The target is small ribosomal subunit protein bS20 from Cytomitobacter: MANHTATKKRIRRDLKVRKSNKHDMSKLRTVVKSLKKSIENKENNADLFRKTQAYISKCGQKRIIHPANADRKISKLSKMFHSTV

The starting binder is a nanobody, numbered sequentially along its chain: QVQLVQSGGGLVQAGGSLRLSCAASVRDGIVLLMGWYRQAPGKQRELVADIGFFGRANYADSGKGRFTISRDNAKNTVYLQMNRLKPEDTAVYYCHAFVVAGRAIDAWGQGTQVTVSS

Folding the sequences together gives this model.
């Protein structure tokens, strides 16, 4: 009886988290793709670079992606960005 | 505003060791990535090693197995231990940090000379 309300709250929280994670994963894929294309085109878009790196870090902190995976993505994109400049 | 203070370079004979240090003066921010690039005369700046906020290290092939990178998040300081140095390691070494402190900042140290004599 007491667990009924707590169980419903947990279910609602789980559904909200799942929807938010799907949105964040989609956005993450989009911004990373845009940055890679910008680097390949030698556009030197520092603003896009900074925003993308900050977003990847945010996704790691929120566990949208594994923290070690966030570090790997940030390192790889930083190397790509600074190698073409 | 972020300042990177480098120390630990110098002259060493081949086979020797050096430890580079770099402290980021960051008041209210997160240092997402810290690392080291190097540039020899007439060559492009190249990555040596970096390490992320969560502690994952990445190494260039040139120093893999000889160099170790580490960081102290409480001090916003990165260290590069360089062992079994070779003359081809001679270069100016630049500390790099990517920081989020309100806005994102891509900061570089002034460089420190590492010279390895035969």
């Amino acid at each position: 009886m007491a667990n009924h309300t707590a169980t419903k709250k947990r279910i609602r929280r789980d559904l909200k988290v799942r929807k938010s994670n799907k949105h964040d994963m989609s956005k993450l894929r989009t911004v990373v793709k845009s940055l890679k294309k910008s680097i390949e085109n030698k556009e030197n878009n520092a603003d896009l670079f900074r925003k993308t790196q900050a977003y990847i870090s945010k996704c790691g902190q929120k566990r949208i992606i594994h923290p070690a995976n966030a570090d790997r993505k940030i390192s790889k994109l930083s190397k790509m960005f600074h190698s073409t400049v | 505003q972020v300042q990177l203070v480098q120390s630990g370079g110098g002259l060493v004979q081949a086979g020797g060791s050096l430890r580079l240090s770099c402290a980021a003066s960051v008041r209210d921010g997160i240092v997402l990535l810290m690392g080291w690039y190097r540039q020899a005369p007439g060559k492009q700046r190249e990555l040596v090693a970096d390490i992320g906020f969560f502690g994952r290290a990445n190494y260039a092939d040139s120093g893999k197995g000889r160099f170790t990178i580490s960081r102290d998040n409480a001090k916003n300081t990165v260290y590069l231990q360089m062992n079994r140095l070779k003359p081809e390691d001679t270069a100016v070494y630049y500390c790099h940090a990517f920081v989020v402190a309100g806005r994102a900042i891509d900061a570089w140290g002034q460089g420190t000379q590492v010279t390895v004599s035969s």

All structures and binding outcomes here are computed predictions, untested by experiment.

Please excuse the basic question, but what does changing the binder's R to D at position 56 and D to Y at position 106 do to affinity?

It sharply reduces predicted affinity, so the starting design stays. In CDR2, R56 lies against target A68, D71 and R72, while D106 in CDR3 hydrogen-bonds to target H82. An acid might seem a better neighbour for positive R72, but the variant cannot be placed reliably, and this trial cannot separate the edits.

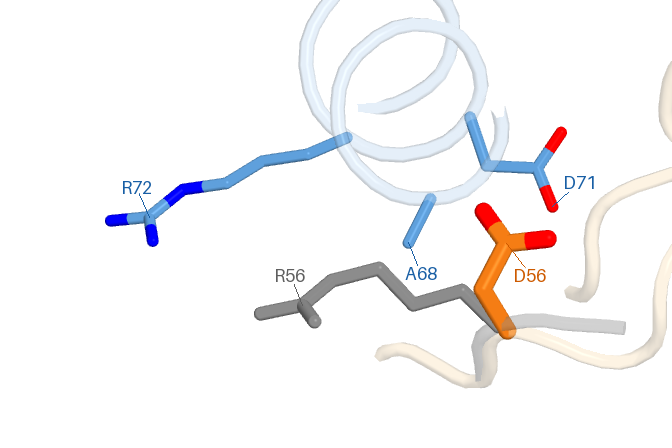
R to D at position 56, overlaid on the earlier pose, with the old side chain gray, the new one orange and target A68, D71 and R72 blue. Only one of the repeated predictions is pictured each time, with dashes for its possible hydrogen bonds; only those that persist from model to model count as bonds in the text.

Can you tell me if F to L at position 98 compromises binding?

It doesn't; it strengthens predicted binding, and the edit is kept. The CDR3 phenylalanine touches target F49, R50 and Q53. Leucine retains only Q53, but binder V100 now reaches target A54, so a smaller side chain may let the loop settle better.

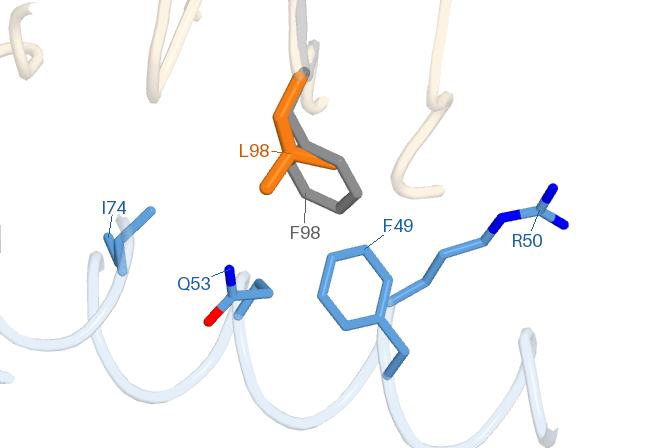
F to L at position 98, with target F49, R50, Q53 and I74.

True or false: with D to Y at position 106 alone, the nanobody binds less tightly than the best design so far?

True, it is predicted to bind far less tightly, and D106 stays. Aspartate hydrogen-bonds to target H82, whereas the tyrosine variant finds no dependable pose. That small acidic group appears to matter in this design.

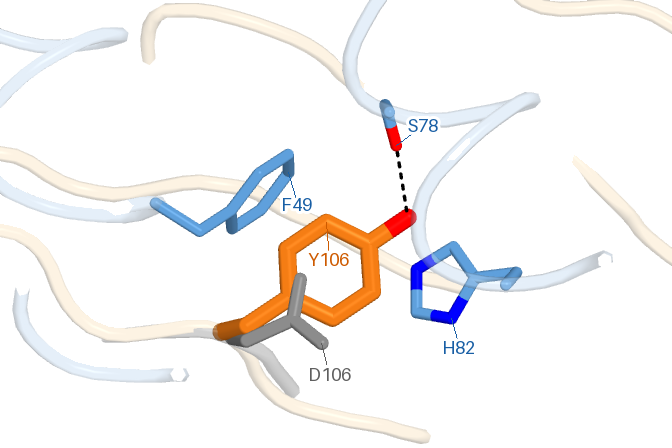
D to Y at position 106, with target F49, S78 and H82.

Would A to P at position 104 disrupt binding?

No, it enhances modelled binding and is carried forward. Both residues rest against target R50, and binder F53 gains contact with target Q61. Proline restricts the backbone, which may hold CDR3 in a useful shape.

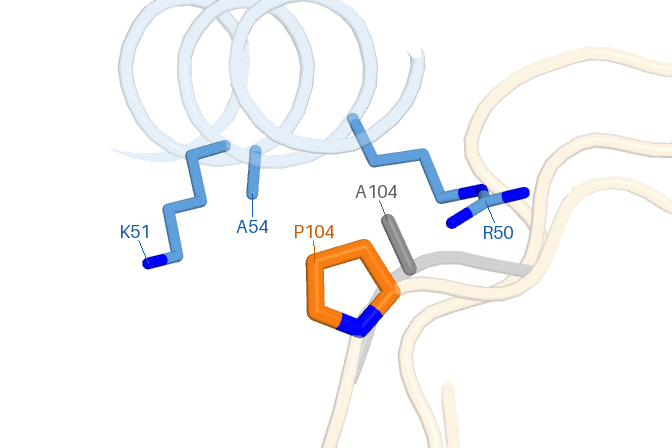
A to P at position 104, with target R50, K51 and A54.

What do G to S at position 52 and L to I at position 98 together do to affinity?

They lower predicted affinity greatly, and neither is kept. G52 in CDR2 grazes target D71, and binder L98 meets target Q53. The variant has no trustworthy placement, so its contacts cannot show whether the added side chain or the altered branching is responsible.

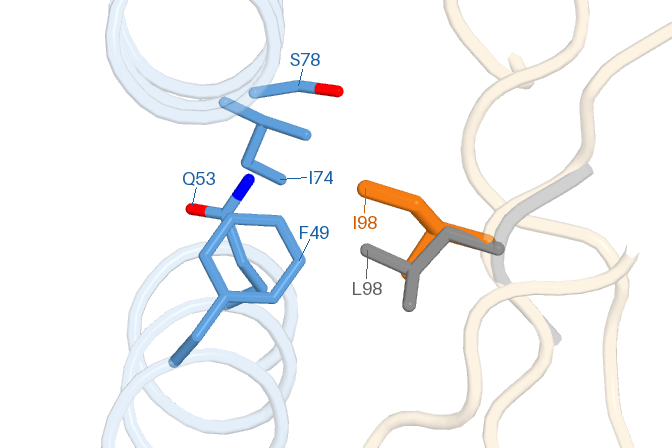
L to I at position 98, overlaid on the earlier pose, with target F49, Q53, I74 and S78.

Does F to L at position 54 compromise binding?

Yes, predicted binding is severely compromised, so F54 stays. This CDR2 ring nestles among target G60, Q61, P67, A70 and D71, and its backbone hydrogen-bonds to D71. With leucine, no convincing pose emerges. The site probably needs a broad, flat surface that leucine cannot supply.

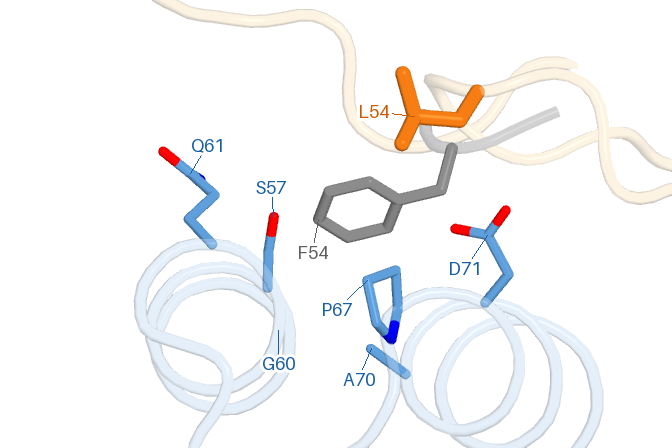
F to L at position 54, overlaid on the earlier pose, with target G60, Q61, P67, A70 and D71.

True or false: L to F at position 33 makes binding weaker than in the best design so far?

True, computed binding is much weaker, and the edit is dropped. In CDR1, phenylalanine keeps leucine's contacts with target I74 and S75 and adds S78. Binder L32 and P104 also gain contacts, but binder H96 loses its hydrogen bond to target H82. The larger ring may shift the interface, touching more while fitting worse.

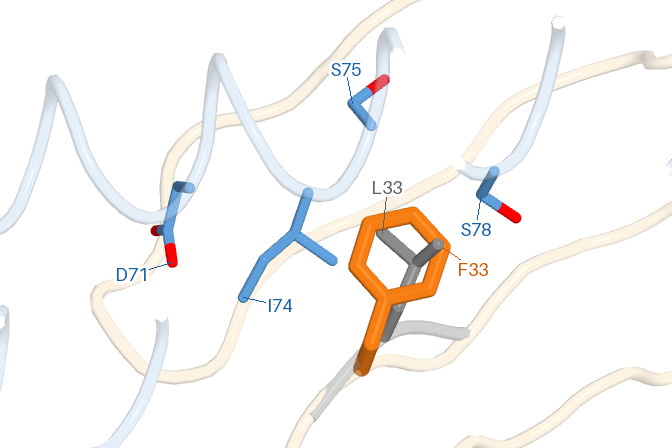
L to F at position 33, with target D71, I74, S75 and S78.

Would D to L at position 106 disrupt binding?

Yes, predicted binding is badly disrupted, so aspartate remains. Leucine has a similar branched shape but no charge, and its side chain cannot hydrogen-bond to target H82. The variant's placement is uncertain, suggesting that shape alone is not enough.

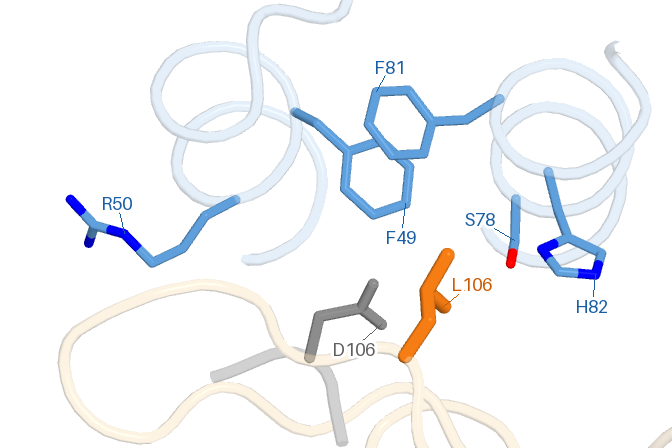
D to L at position 106, with target F49, R50, S78, F81 and H82.

What does D to N at position 106 do to affinity?

It reduces expected affinity steeply and is set aside. Asparagine could in principle preserve the hydrogen bond to target H82, yet no reliable complex results. The negative charge itself may matter in this version of the binder.

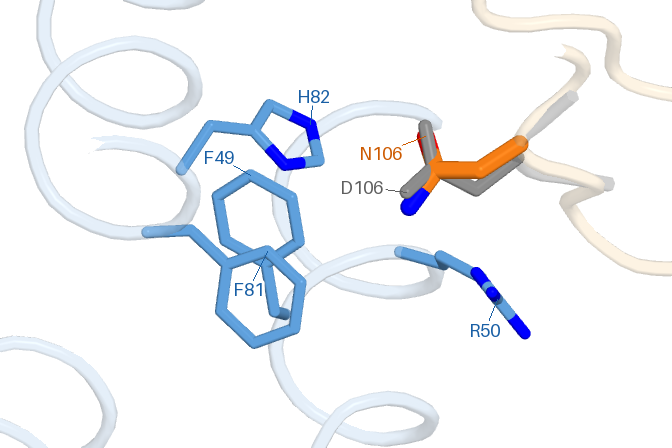
D to N at position 106, with target F49, R50, F81 and H82.

Can you tell me if L to N at position 33, with G to K at position 52, compromises binding?

Yes, modelled binding suffers heavily, and both edits are discarded. Binder L33 leans on target I74 and S75, and binder G52 skims target D71, but the variant has no credible pose. Losing a hydrophobic contact or crowding in a long lysine could each explain this trial.

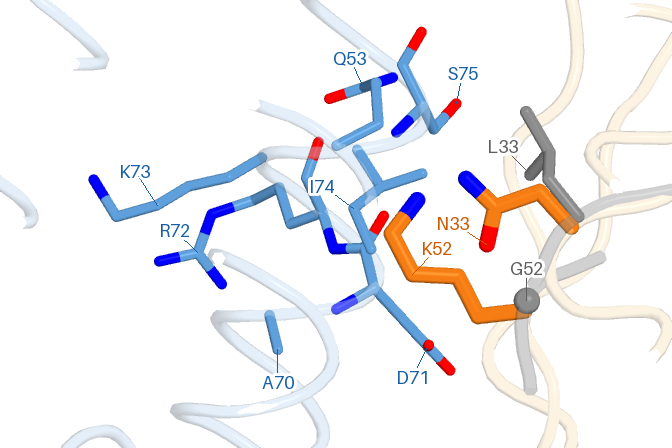
L to N at position 33 and G to K at position 52, overlaid on the earlier pose, with target D71, I74 and S75.

True or false: with H to F at position 96 and I to L at position 105, the nanobody binds less tightly than the best design so far?

False; it is predicted to bind more tightly, and both CDR3 edits are kept. F96 only brushes target S78, and L105, like isoleucine, hardly meets target R50. The hydrogen bonds from binder positions 96 and 106 to target H82 disappear, while D106 forms a salt bridge with target R50 and binder L32 and P104 reach target A54. This rearrangement may explain the gain, though neither edit can be credited alone.

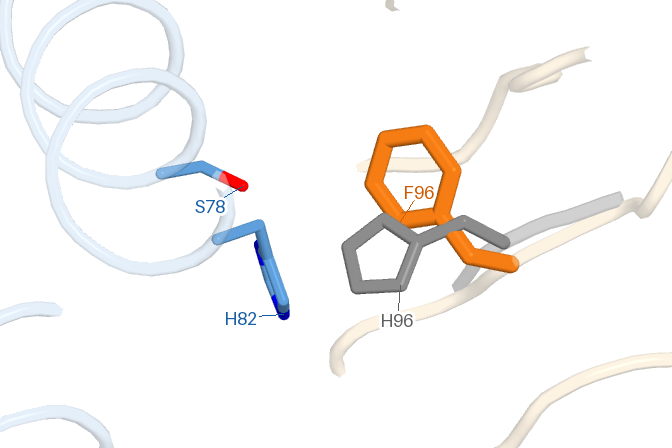
H to F at position 96, with target S78 and H82.

Would L to I at position 98, by itself, disrupt binding?

No, predicted binding looks undisturbed, and L98 stays. Isoleucine keeps target Q53 and adds F49, while binder L32 and V100 gain contacts without clear benefit. This points toward serine 52 as the problem in the earlier pairing, although the surrounding design has since changed.

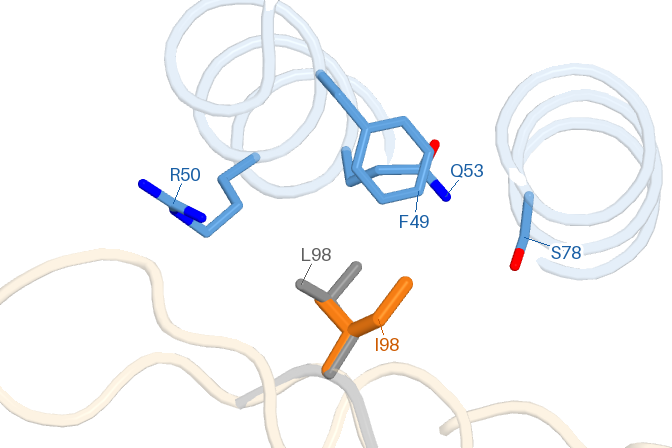
L to I at position 98, with target F49, R50, Q53 and S78.

What does L to W at position 105 do to affinity?

It leaves computed affinity about the same, so leucine is retained. Either side chain makes only glancing contact with target R50, suggesting that this position has room to spare and contributes little directly.

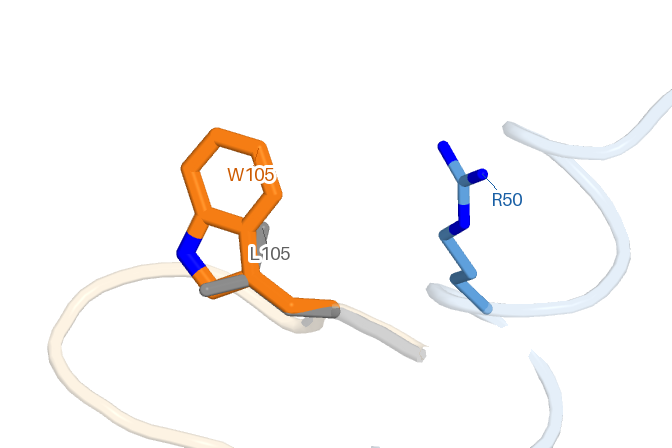
L to W at position 105, with target R50.

Do F to H at position 54 and D to W at position 106 compromise binding?

Yes, predicted binding is greatly weakened, and neither is adopted. Histidine puts a smaller, more polar ring where F54 meets the patch around target P67, and tryptophan cannot form the salt bridge to target R50. No clear pose emerges, and either edit could be responsible.

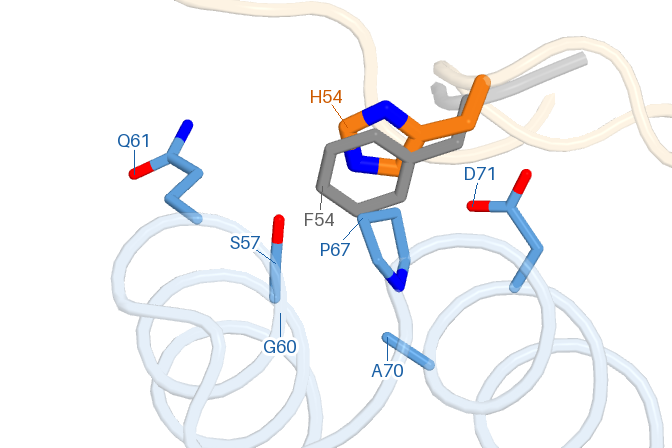
F to H at position 54, with target S57, G60, Q61, P67, A70 and D71.

True or false: D to H at position 106 gives looser binding than the best design so far?

False; predicted binding is roughly equal, and D106 stays. Histidine gives up the salt bridge but lies against target F49 and R50, which may compensate. The earlier single replacements here were made alongside binder H96, so this tolerance could reflect either histidine itself or the rearranged interface.

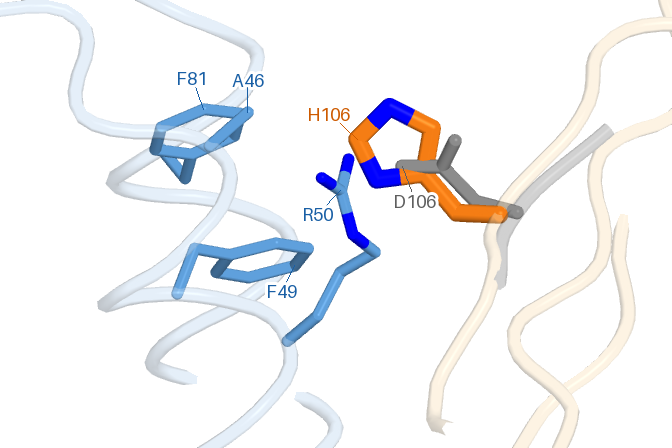
D to H at position 106, with target A46, F49, R50 and F81.

Would L to V at position 32 disrupt binding?

No, it enhances predicted binding and is kept. This CDR1 residue holds on to target S57 and trades A54 for I74. Binder L98 gains target F49, and binder V100 gains target A54, so the shorter side chain may help CDR3 seat itself.

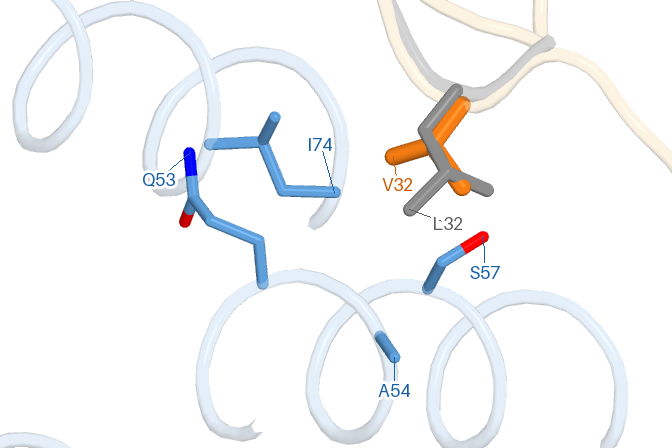
L to V at position 32, with target Q53, A54, S57 and I74.

What does F to L at position 96 do to affinity?

It leaves modelled affinity essentially unchanged, so F96 remains. Leucine contacts target H82, where phenylalanine only grazes S78, but binder F53 loses target Q61 and binder L98 loses target F49. These changes may cancel out.

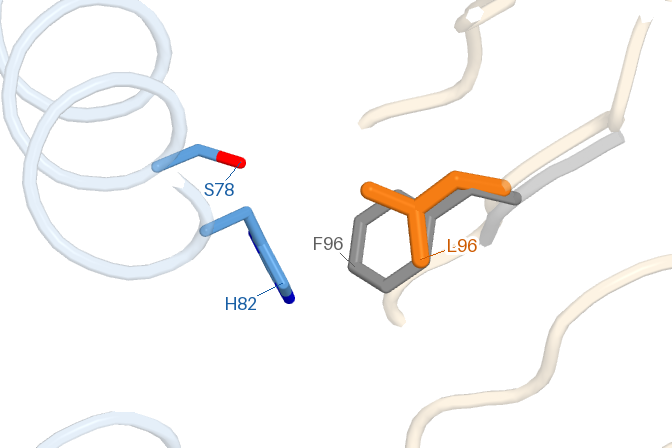
F to L at position 96, with target S78 and H82.

Which design comes out best overall?

It combines L to V at position 32, H to F at position 96, F to L at position 98, A to P at position 104 and I to L at position 105. Its interface is confidently modelled, and its predicted binding is far better than the starting design's.

Its sequence is: QVQLVQSGGGLVQAGGSLRLSCAASVRDGIVVLMGWYRQAPGKQRELVADIGFFGRANYADSGKGRFTISRDNAKNTVYLQMNRLKPEDTAVYYCFALVVAGRPLDAWGQGTQVTVSS

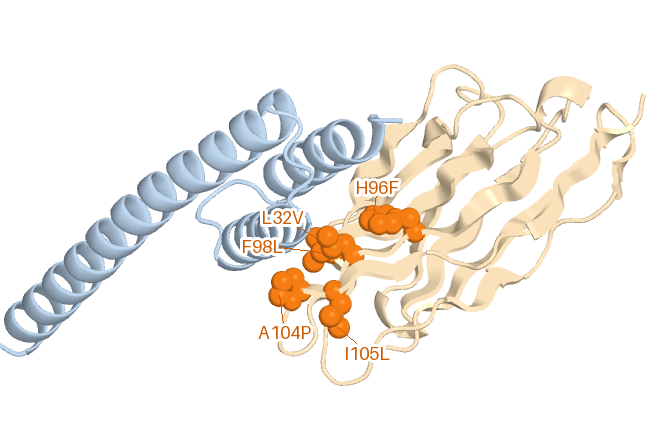
The final complex, with the target pale blue, the binder pale orange and side chains that differ from the start as orange spheres.

What does this target want from a binder?

The predictions favor a CDR2 whose backbone at positions 53 to 56 hydrogen-bonds to target D71, with phenylalanine at 54 covering target G60, Q61, P67 and A70. They favor modest aliphatic side chains against the target's helices: V32 and L33 on target I74, and leucine or isoleucine at 98 on target F49 and Q53. Proline suits position 104, beside target R50, K51 and A54. Aspartate at 106 pairs with target R50, with histidine comparable in a design carrying F96. Untested by any edit, binder D50 hydrogen-bonds to target S75, while framework Y37, R45 and W108 meet target H82 and framework L47 meets target K79.

Position 96 accepts phenylalanine or leucine, and 105 leucine or tryptophan. The predictions disfavor phenylalanine at 33, leucine at 54, and tyrosine, leucine or asparagine at 106 alongside H96. Keeping binder G52 and R56 looks prudent, though both are changed only in paired edits. Throughout, fit appears to matter more than added bulk or extra contacts.